# Mutational analysis of a minibinder against acylphosphatase

The target was an acylphosphatase from Bacillota.

Target sequence: MIRERLIISGNISEGGIRYFVQMKSSTLSLSGYVKRGLEGDIIVEAQGEKENIDKLKEKLKIGNGFFKVSEIKAEKIDIVSGEKFFAIK

Starting binder sequence: NLLPFSEEEYLEEARDMFRAAMRKYLAKGYSEEEARRMAIEVVIALMAPSEELARLVRRELERQ

Folding the sequences together gives this model.
């Protein structure tokens, strides 16, 4: 179990990316949150199995047909104890 | 308890997707009426796994 912070950029101001991330993360048994950053990027903290965090990144690169991800920067961060859900902030 | 986020945030995401879908369909040459119908349905297909959420999303997007 690990936690990663993802900084996502691209054509992502519309197209439902936060809901997409929440739904995919929940299906992948990840906890954490997604929010818009101050510069229009999307910030994700995802916690769970490394393989499933990698799957989330691959799903983001595919998208839903309405947003387009150009880059995902990933950084390992400290685990949050007792976190059970994936939220939109 | 079924949604780990507020109804307001959920509907904001639905409106965002609707706008992107409208832009895409209008660019493809659909009429405004056709584009609205298609955009509402695609947002429901992608975001509303239950009949209750589908009614909520449809009601909100018909006001757009």
């Amino acid at each position: 179990m690990i936690r990663e912070r993802l900084i996502i950029s691209g054509n992502i101001s519309e197209g439902g990316i936060r809901y997409f991330v929440q739904m995919k993360s929940s299906t992948l048994s990840l906890s954490g949150y997604v929010k818009r950053g101050l510069e229009g990027d999307i910030i994700v903290e995802a916690q769970g199995e490394k393989e499933n965090i990698d799957k989330l990144k691959e799903k983001l690169k595919i998208g839903n047909g309405f947003f387009k991800v150009s880059e995902i920067k990933a950084e390992k961060i400290d685990i949050v104890s007792g976190e059970k859900f994936f939220a939109i902030k | 308890n079924l949604l780990p986020f507020s109804e307001e945030e959920y509907l904001e995401e639905a409106r965002d997707m609707f706008r992107a879908a409208m832009r895409k369909y209008l660019a493809k040459g659909y009429s405004e009426e056709e584009a609205r119908r298609m955009a509402i349905e695609v947002v429901i297909a992608l975001m509303a796994p239950s009949e209750e959420l589908a009614r909520l999303v449809r009601r909100e997007l018909e006001r757009q």

All structures and binding effects described here were computed, and none was measured.

## Trial 1: R19M/M47Y/P49R

The first mutations changed binder R19 in helix 1, M47 in helix 2 and P49 in a loop. The starting design, serving as parent, could not be placed reliably on the target, so their contacts were unknown. The variant was a poorer predicted binder and was discarded. It also lacked a reliable pose, leaving no structural explanation.

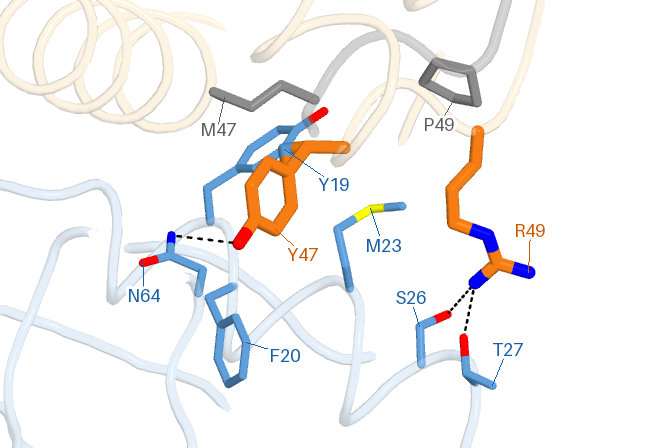
R19M/M47Y/P49R is shown at positions 47 and 49, with old side chains gray, new ones orange and target residues, including Y19, M23 and N64, blue. Here and below, any dashes link polar atoms that lie close in one sampled model; only those that persist from model to model count as bonds in the text.

## Trial 2: D16S

Binder D16 in helix 1, whose contacts were likewise unknown, became serine. This gave a far better predicted binder, which became the parent. S16 formed a backbone-to-backbone hydrogen bond with target G15, and its hydroxyl bonded to the backbone of target G15 and G16. A small hydrogen-bond donor probably suited this glycine-rich loop better than a carboxylate, which is costly to bury.

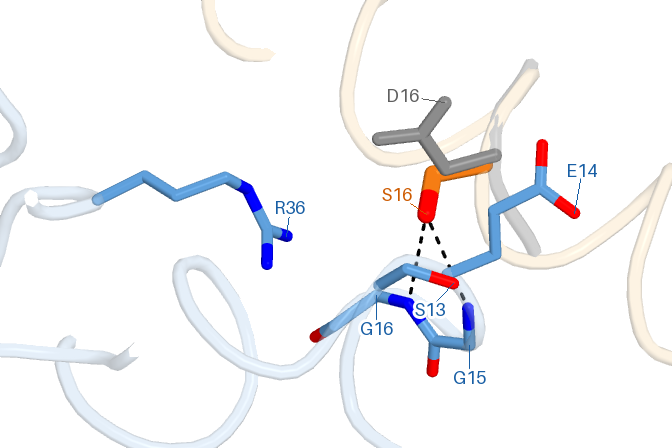
D16S beside target S13, E14, G15 and G16.

## Trial 3: M47V

Valine replaced binder M47, which lay against target Y19 and hydrogen-bonded to it through its own backbone. The result, a far poorer predicted binder, was rejected. V47 retained both interactions, so the contacts did not explain the loss. Possibly the short, branched side chain covered the ring less well or suited the helix less.

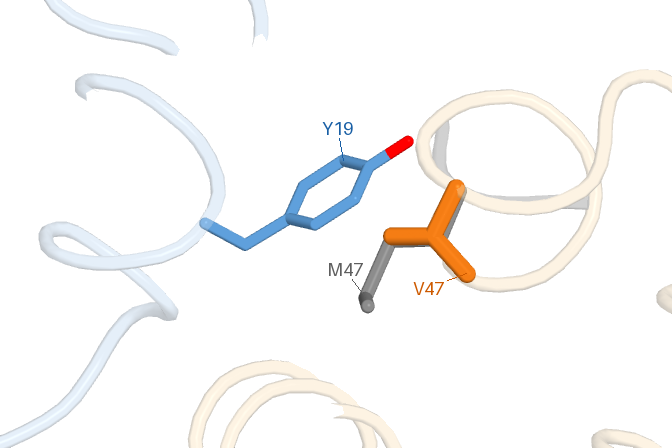
M47V with target Y19.

## Trial 4: L46M

In helix 2, binder L46 rested on target F66 and was changed to methionine. Predicted binding was about the same, and the parent was retained. M46 touched target N64 as well as F66, and binder M17 also reached F66, but the added packing brought no evident benefit.

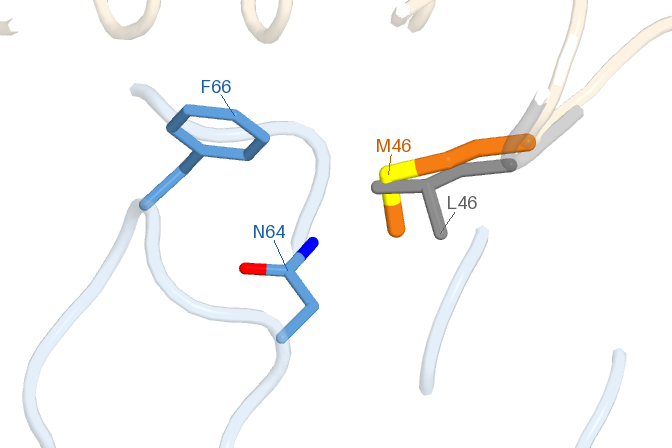
L46M with target N64 and F66.

## Trial 5: R19H

Binder R19, which packed against target E14 and formed a salt bridge with it, was mutated to histidine. The variant was set aside as a poorer predicted binder. H19 only grazed target E14, probably because histidine, shorter and mostly uncharged, could not sustain the ion pair.

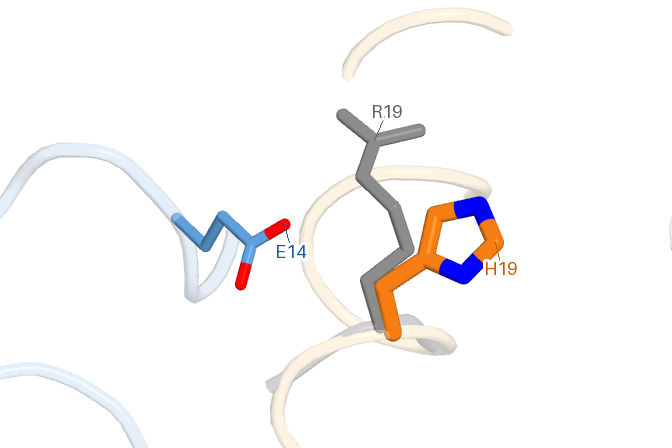
R19H with target E14.

## Trial 6: L46Q/P49K

This trial changed binder L46, in contact with target F66, and P49, which had no stable target partner. Together the mutations made a better predicted binder and were carried forward. Q46 hydrogen-bonded to the backbone of target N64, K49 packed against target M23, and binder M17 gained contact with target F66. An amide suits exposed backbone, and lysine's long hydrocarbon stem can lie along methionine, so either mutation could have helped.

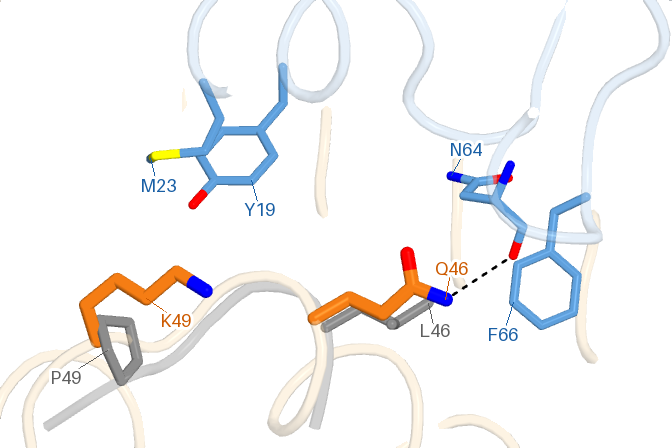
L46Q/P49K with target Y19, M23, N64 and F66.

## Trial 7: E51P

Proline replaced binder E51, a helix 3 residue without lasting target contact. The variant was a comparable predicted binder and was not adopted. P51 also stayed off the interface, and was perhaps tolerated because proline fits near the start of a helix.

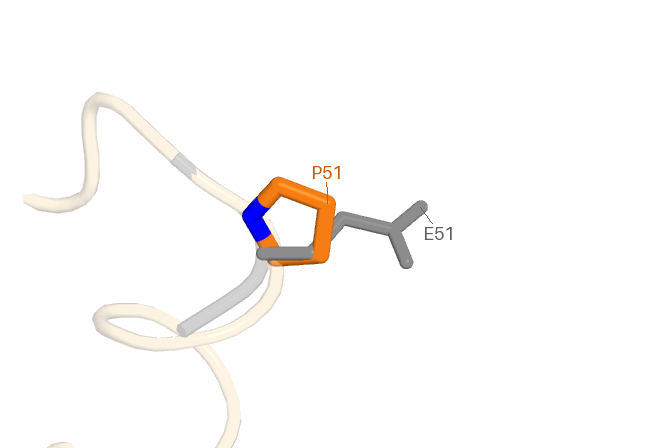
E51P, with no target residue near enough to draw.

## Trial 8: R19L

Binder R19, still paired with target E14, was exchanged for leucine. A poorer predicted binder resulted, and arginine stayed. L19 packed against target E14 without a salt bridge, and binder P4 lost contact with target Q22. Taken with R19H, this suggested that position 19 needed positive charge as well as reach.

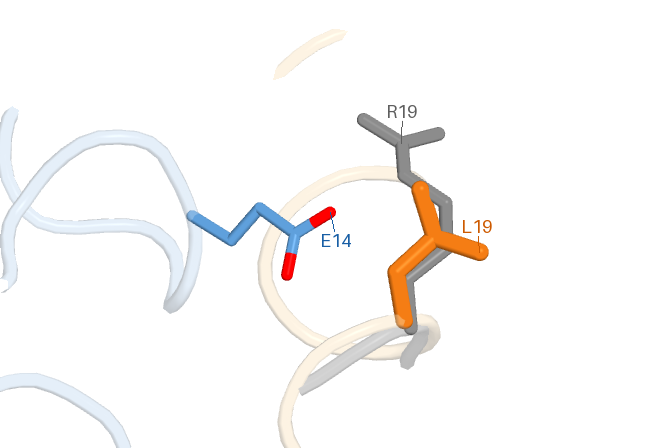
R19L with target E14.

## Trial 9: M17F/A21L

Both mutations lay in helix 1, where binder M17 touched target G15 and F66, and binder A21 touched the same phenylalanine. The pair produced a far poorer predicted binder and was dropped. No dependable binding pose remained. The bulkier side chains may have crowded target F66, although their effects could not be separated.

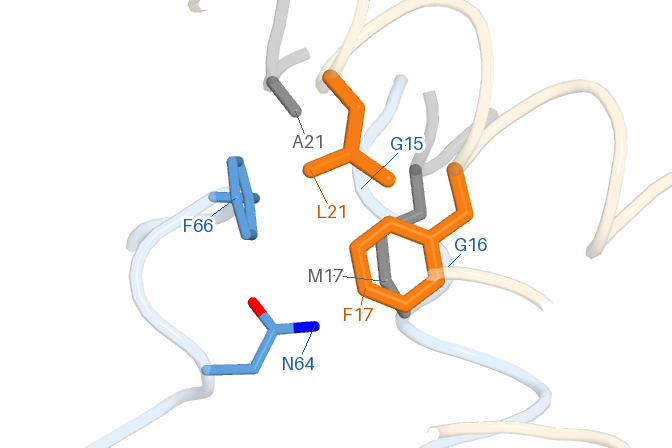
M17F/A21L with target G15, G16, N64 and F66.

## Trial 10: M17N

Binder M17, packed against target G15 and F66, was next changed alone to asparagine. The variant was a far poorer predicted binder, so the parent stood. The complex could no longer be modelled with confidence. A short polar amide was probably a poor substitute for a flexible, nonpolar chain beside the aromatic ring.

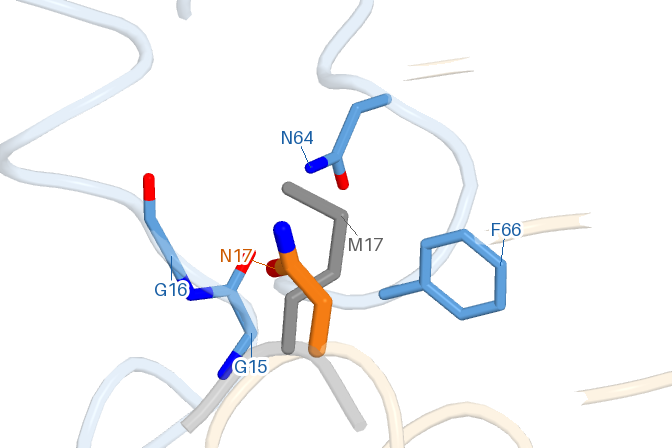
M17N with target G15, G16, N64 and F66.

## Trial 11: E9D/E12T/M47R

In helix 1, binder E9 brushed target I88 and K89, and binder E12 brushed target R18; M47 in helix 2 lay on target Y19. Mutating all three yielded a far poorer predicted binder, which was discarded. It had no reliable placement on the target. The sensitivity of position 47 in trial 3 made M47R a plausible cause, but it was not tested alone.

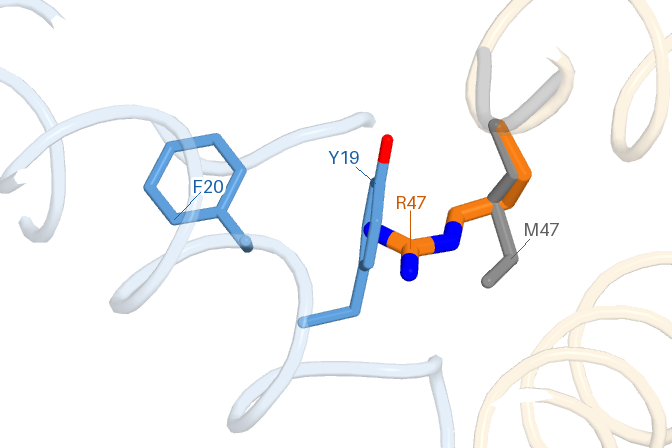
M47R, overlaid on the parent's pose, with target Y19 and F20.

## Trial 12: L2D/E9I/V57I

Of these binder residues, only E9 reached the target, lightly touching its I88 and K89. L2 in the N-terminal loop and V57 in helix 3 made no sustained contact. The combination was a better predicted binder and became the parent. I9 packed against target I88, D2 and I57 remained off the interface, and binder P4 lost contact with target Q22. Hydrophobic pairing of the isoleucines was a plausible source of the gain, though E9I was not isolated.

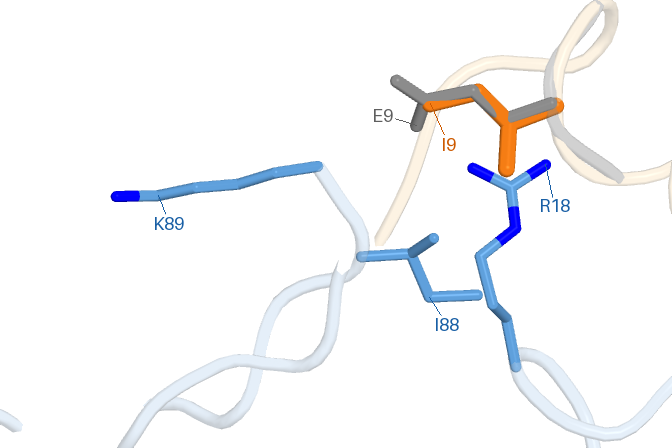
E9I with target R18, I88 and K89.

## Trial 13: S16L/A20T

Two small helix 1 residues were enlarged: S16, hydrogen-bonded to target G15 and G16, and A20, which touched target F66. The variant was rejected as a far poorer predicted binder. L16 kept the backbone bond to target G15 and touched target E14, but the hydroxyl's bonds were gone. T20 retained its packing and bonded to target E14 and the G15 backbone, while binder Q46 traded its bond to target N64 for contact with F66. The new interactions apparently could not offset losing serine or crowding the loop.

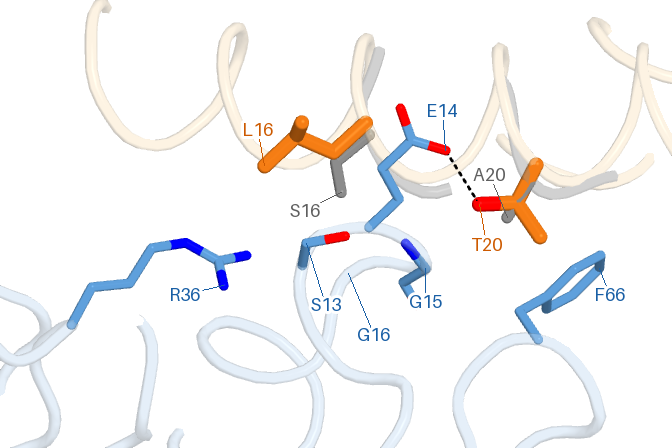
S16L/A20T with target E14, G15, G16 and F66.

## Trial 14: D2N/I9E/Q46M

In the parent, D2 had no stable target partner, I9 lay against target I88, and Q46 bonded to the backbone of target N64. Changing them gave a far poorer predicted binder, and none of the mutations was kept. N2 stayed off the target, E9 still met I88, and M46 packed against target N64 and F66 without the hydrogen bond. Binder P4 and M17 gained contacts with target Q22 and G16, respectively. The lost bond, the charge returning beside I88, or both may have been responsible.

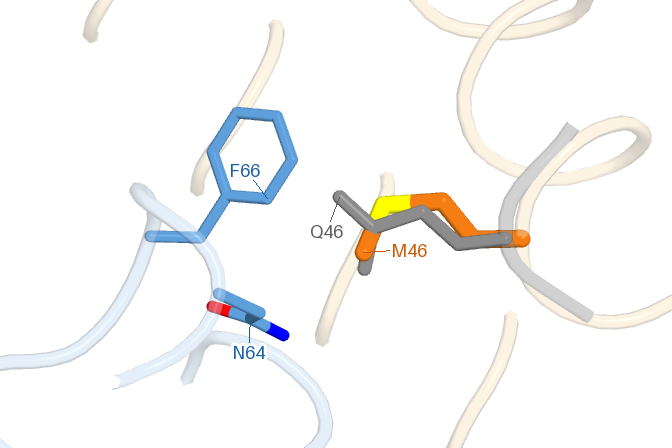
Q46M with target N64 and F66.

## Trial 15: K28Q

Binder K28, in helix 1 and without persistent target contact, became glutamine. Predicted binding was essentially unchanged, and the parent was kept. Q28 did not engage the target either, which probably explained the tolerance.

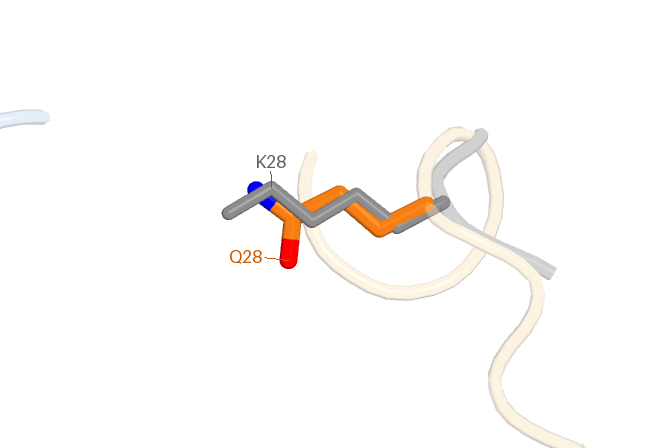
K28Q, with no target residue within drawing range.

## Trial 16: Y25W/Q46S

These mutations replaced binder Y25, which met target F66 from helix 1, and Q46, the partner of the target N64 backbone. The variant proved a poorer predicted binder and was dropped. W25 still met F66, whereas S46 lost the bond and only skimmed target Y19. Serine was probably too short to reach N64, although the larger ring at position 25 may also have contributed.

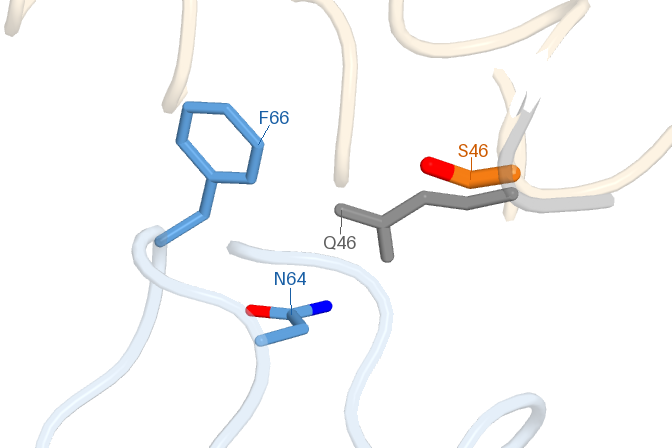
Q46S with target N64 and F66.

## Trial 17: I57V

Binder I57, away from the interface, was returned to valine. This made neither a better nor a poorer predicted binder, and isoleucine was retained. V57 also made no lasting target contact, suggesting that the gain in trial 12 came from E9I, L2D or both.

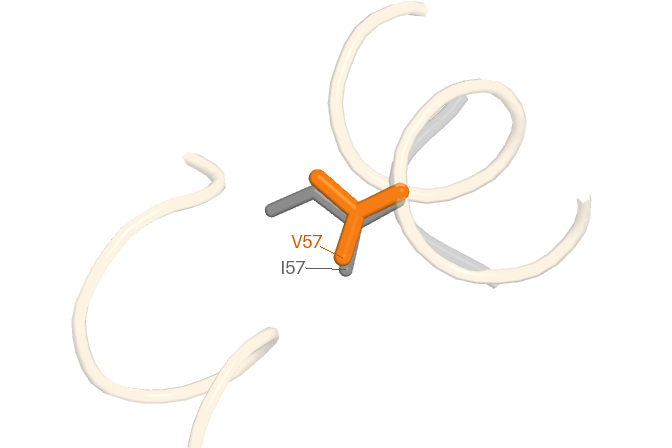
I57V, with no target residue close enough to show.

## Trial 18: Q46Y

Tyrosine replaced binder Q46, which hydrogen-bonded to the backbone of target N64. The outcome was a poorer predicted binder, leaving the parent in place. Y46 preserved that bond and added packing against N64, so the contacts did not account for the decline. The bond alone was apparently insufficient, and side-chain size or flexibility may also have mattered.

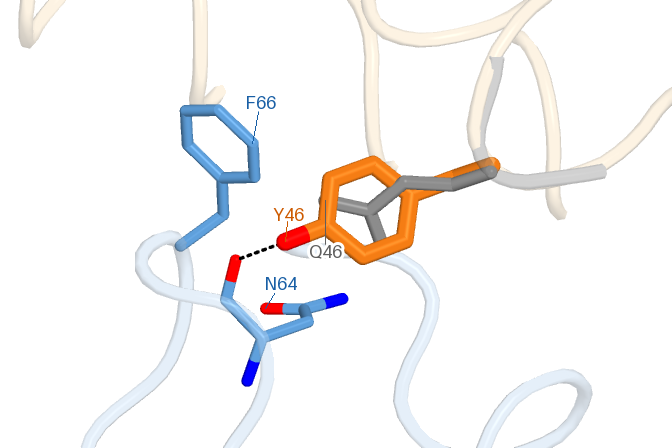
Q46Y with target N64 and F66.

## The final design and what the predictions favored

The best design arose in trial 12 and carried L2D/E9I/D16S/L46Q/P49K/V57I. It was a far better predicted binder than the starting design, with a confidently modelled interface.

Final binder sequence: NDLPFSEEIYLEEARSMFRAAMRKYLAKGYSEEEARRMAIEVVIAQMAKSEELARLIRRELERQ

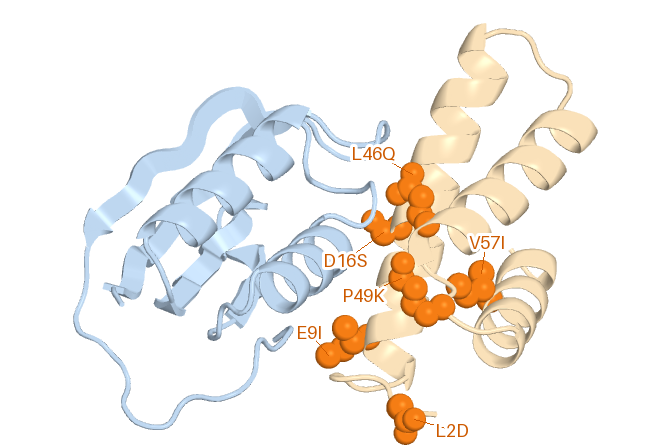
The whole final complex, with the target pale blue, the binder pale orange and side chains that differ from the start as orange spheres.

Binder helix 1 carried most of the modelled interface. Against the backbone of target G15 and G16, the predictions favored a small hydrogen-bond donor, S16, the only substitution to give a large gain alone. Beside it they favored a long, positive side chain, R19, for target E14. Binder R23 also paired with E14, and binder E12 and E13 with target R18, though these were not tested individually.

Target F66 was surrounded by binder M17, A20, A21, K24, Y25 and V42. Here the predictions favored flexible, nonpolar methionine at 17 and, less certainly, small residues at 20 and 21. Target Y19 was contacted by binder F5, Y10, E13 and M47, with methionine strongly preferred over valine at 47. Glutamine was the preferred residue at 46, facing the target N64 backbone. Binder I9 on target I88 and K49 on target M23 were supported only in combination with other mutations.

The predictions argued against removing the charge at binder position 19, placing a short polar residue at 17, or adding bulk beside the target's glycine loop and F66. They favored side chains matched to each site in size and chemistry over those that merely added contacts.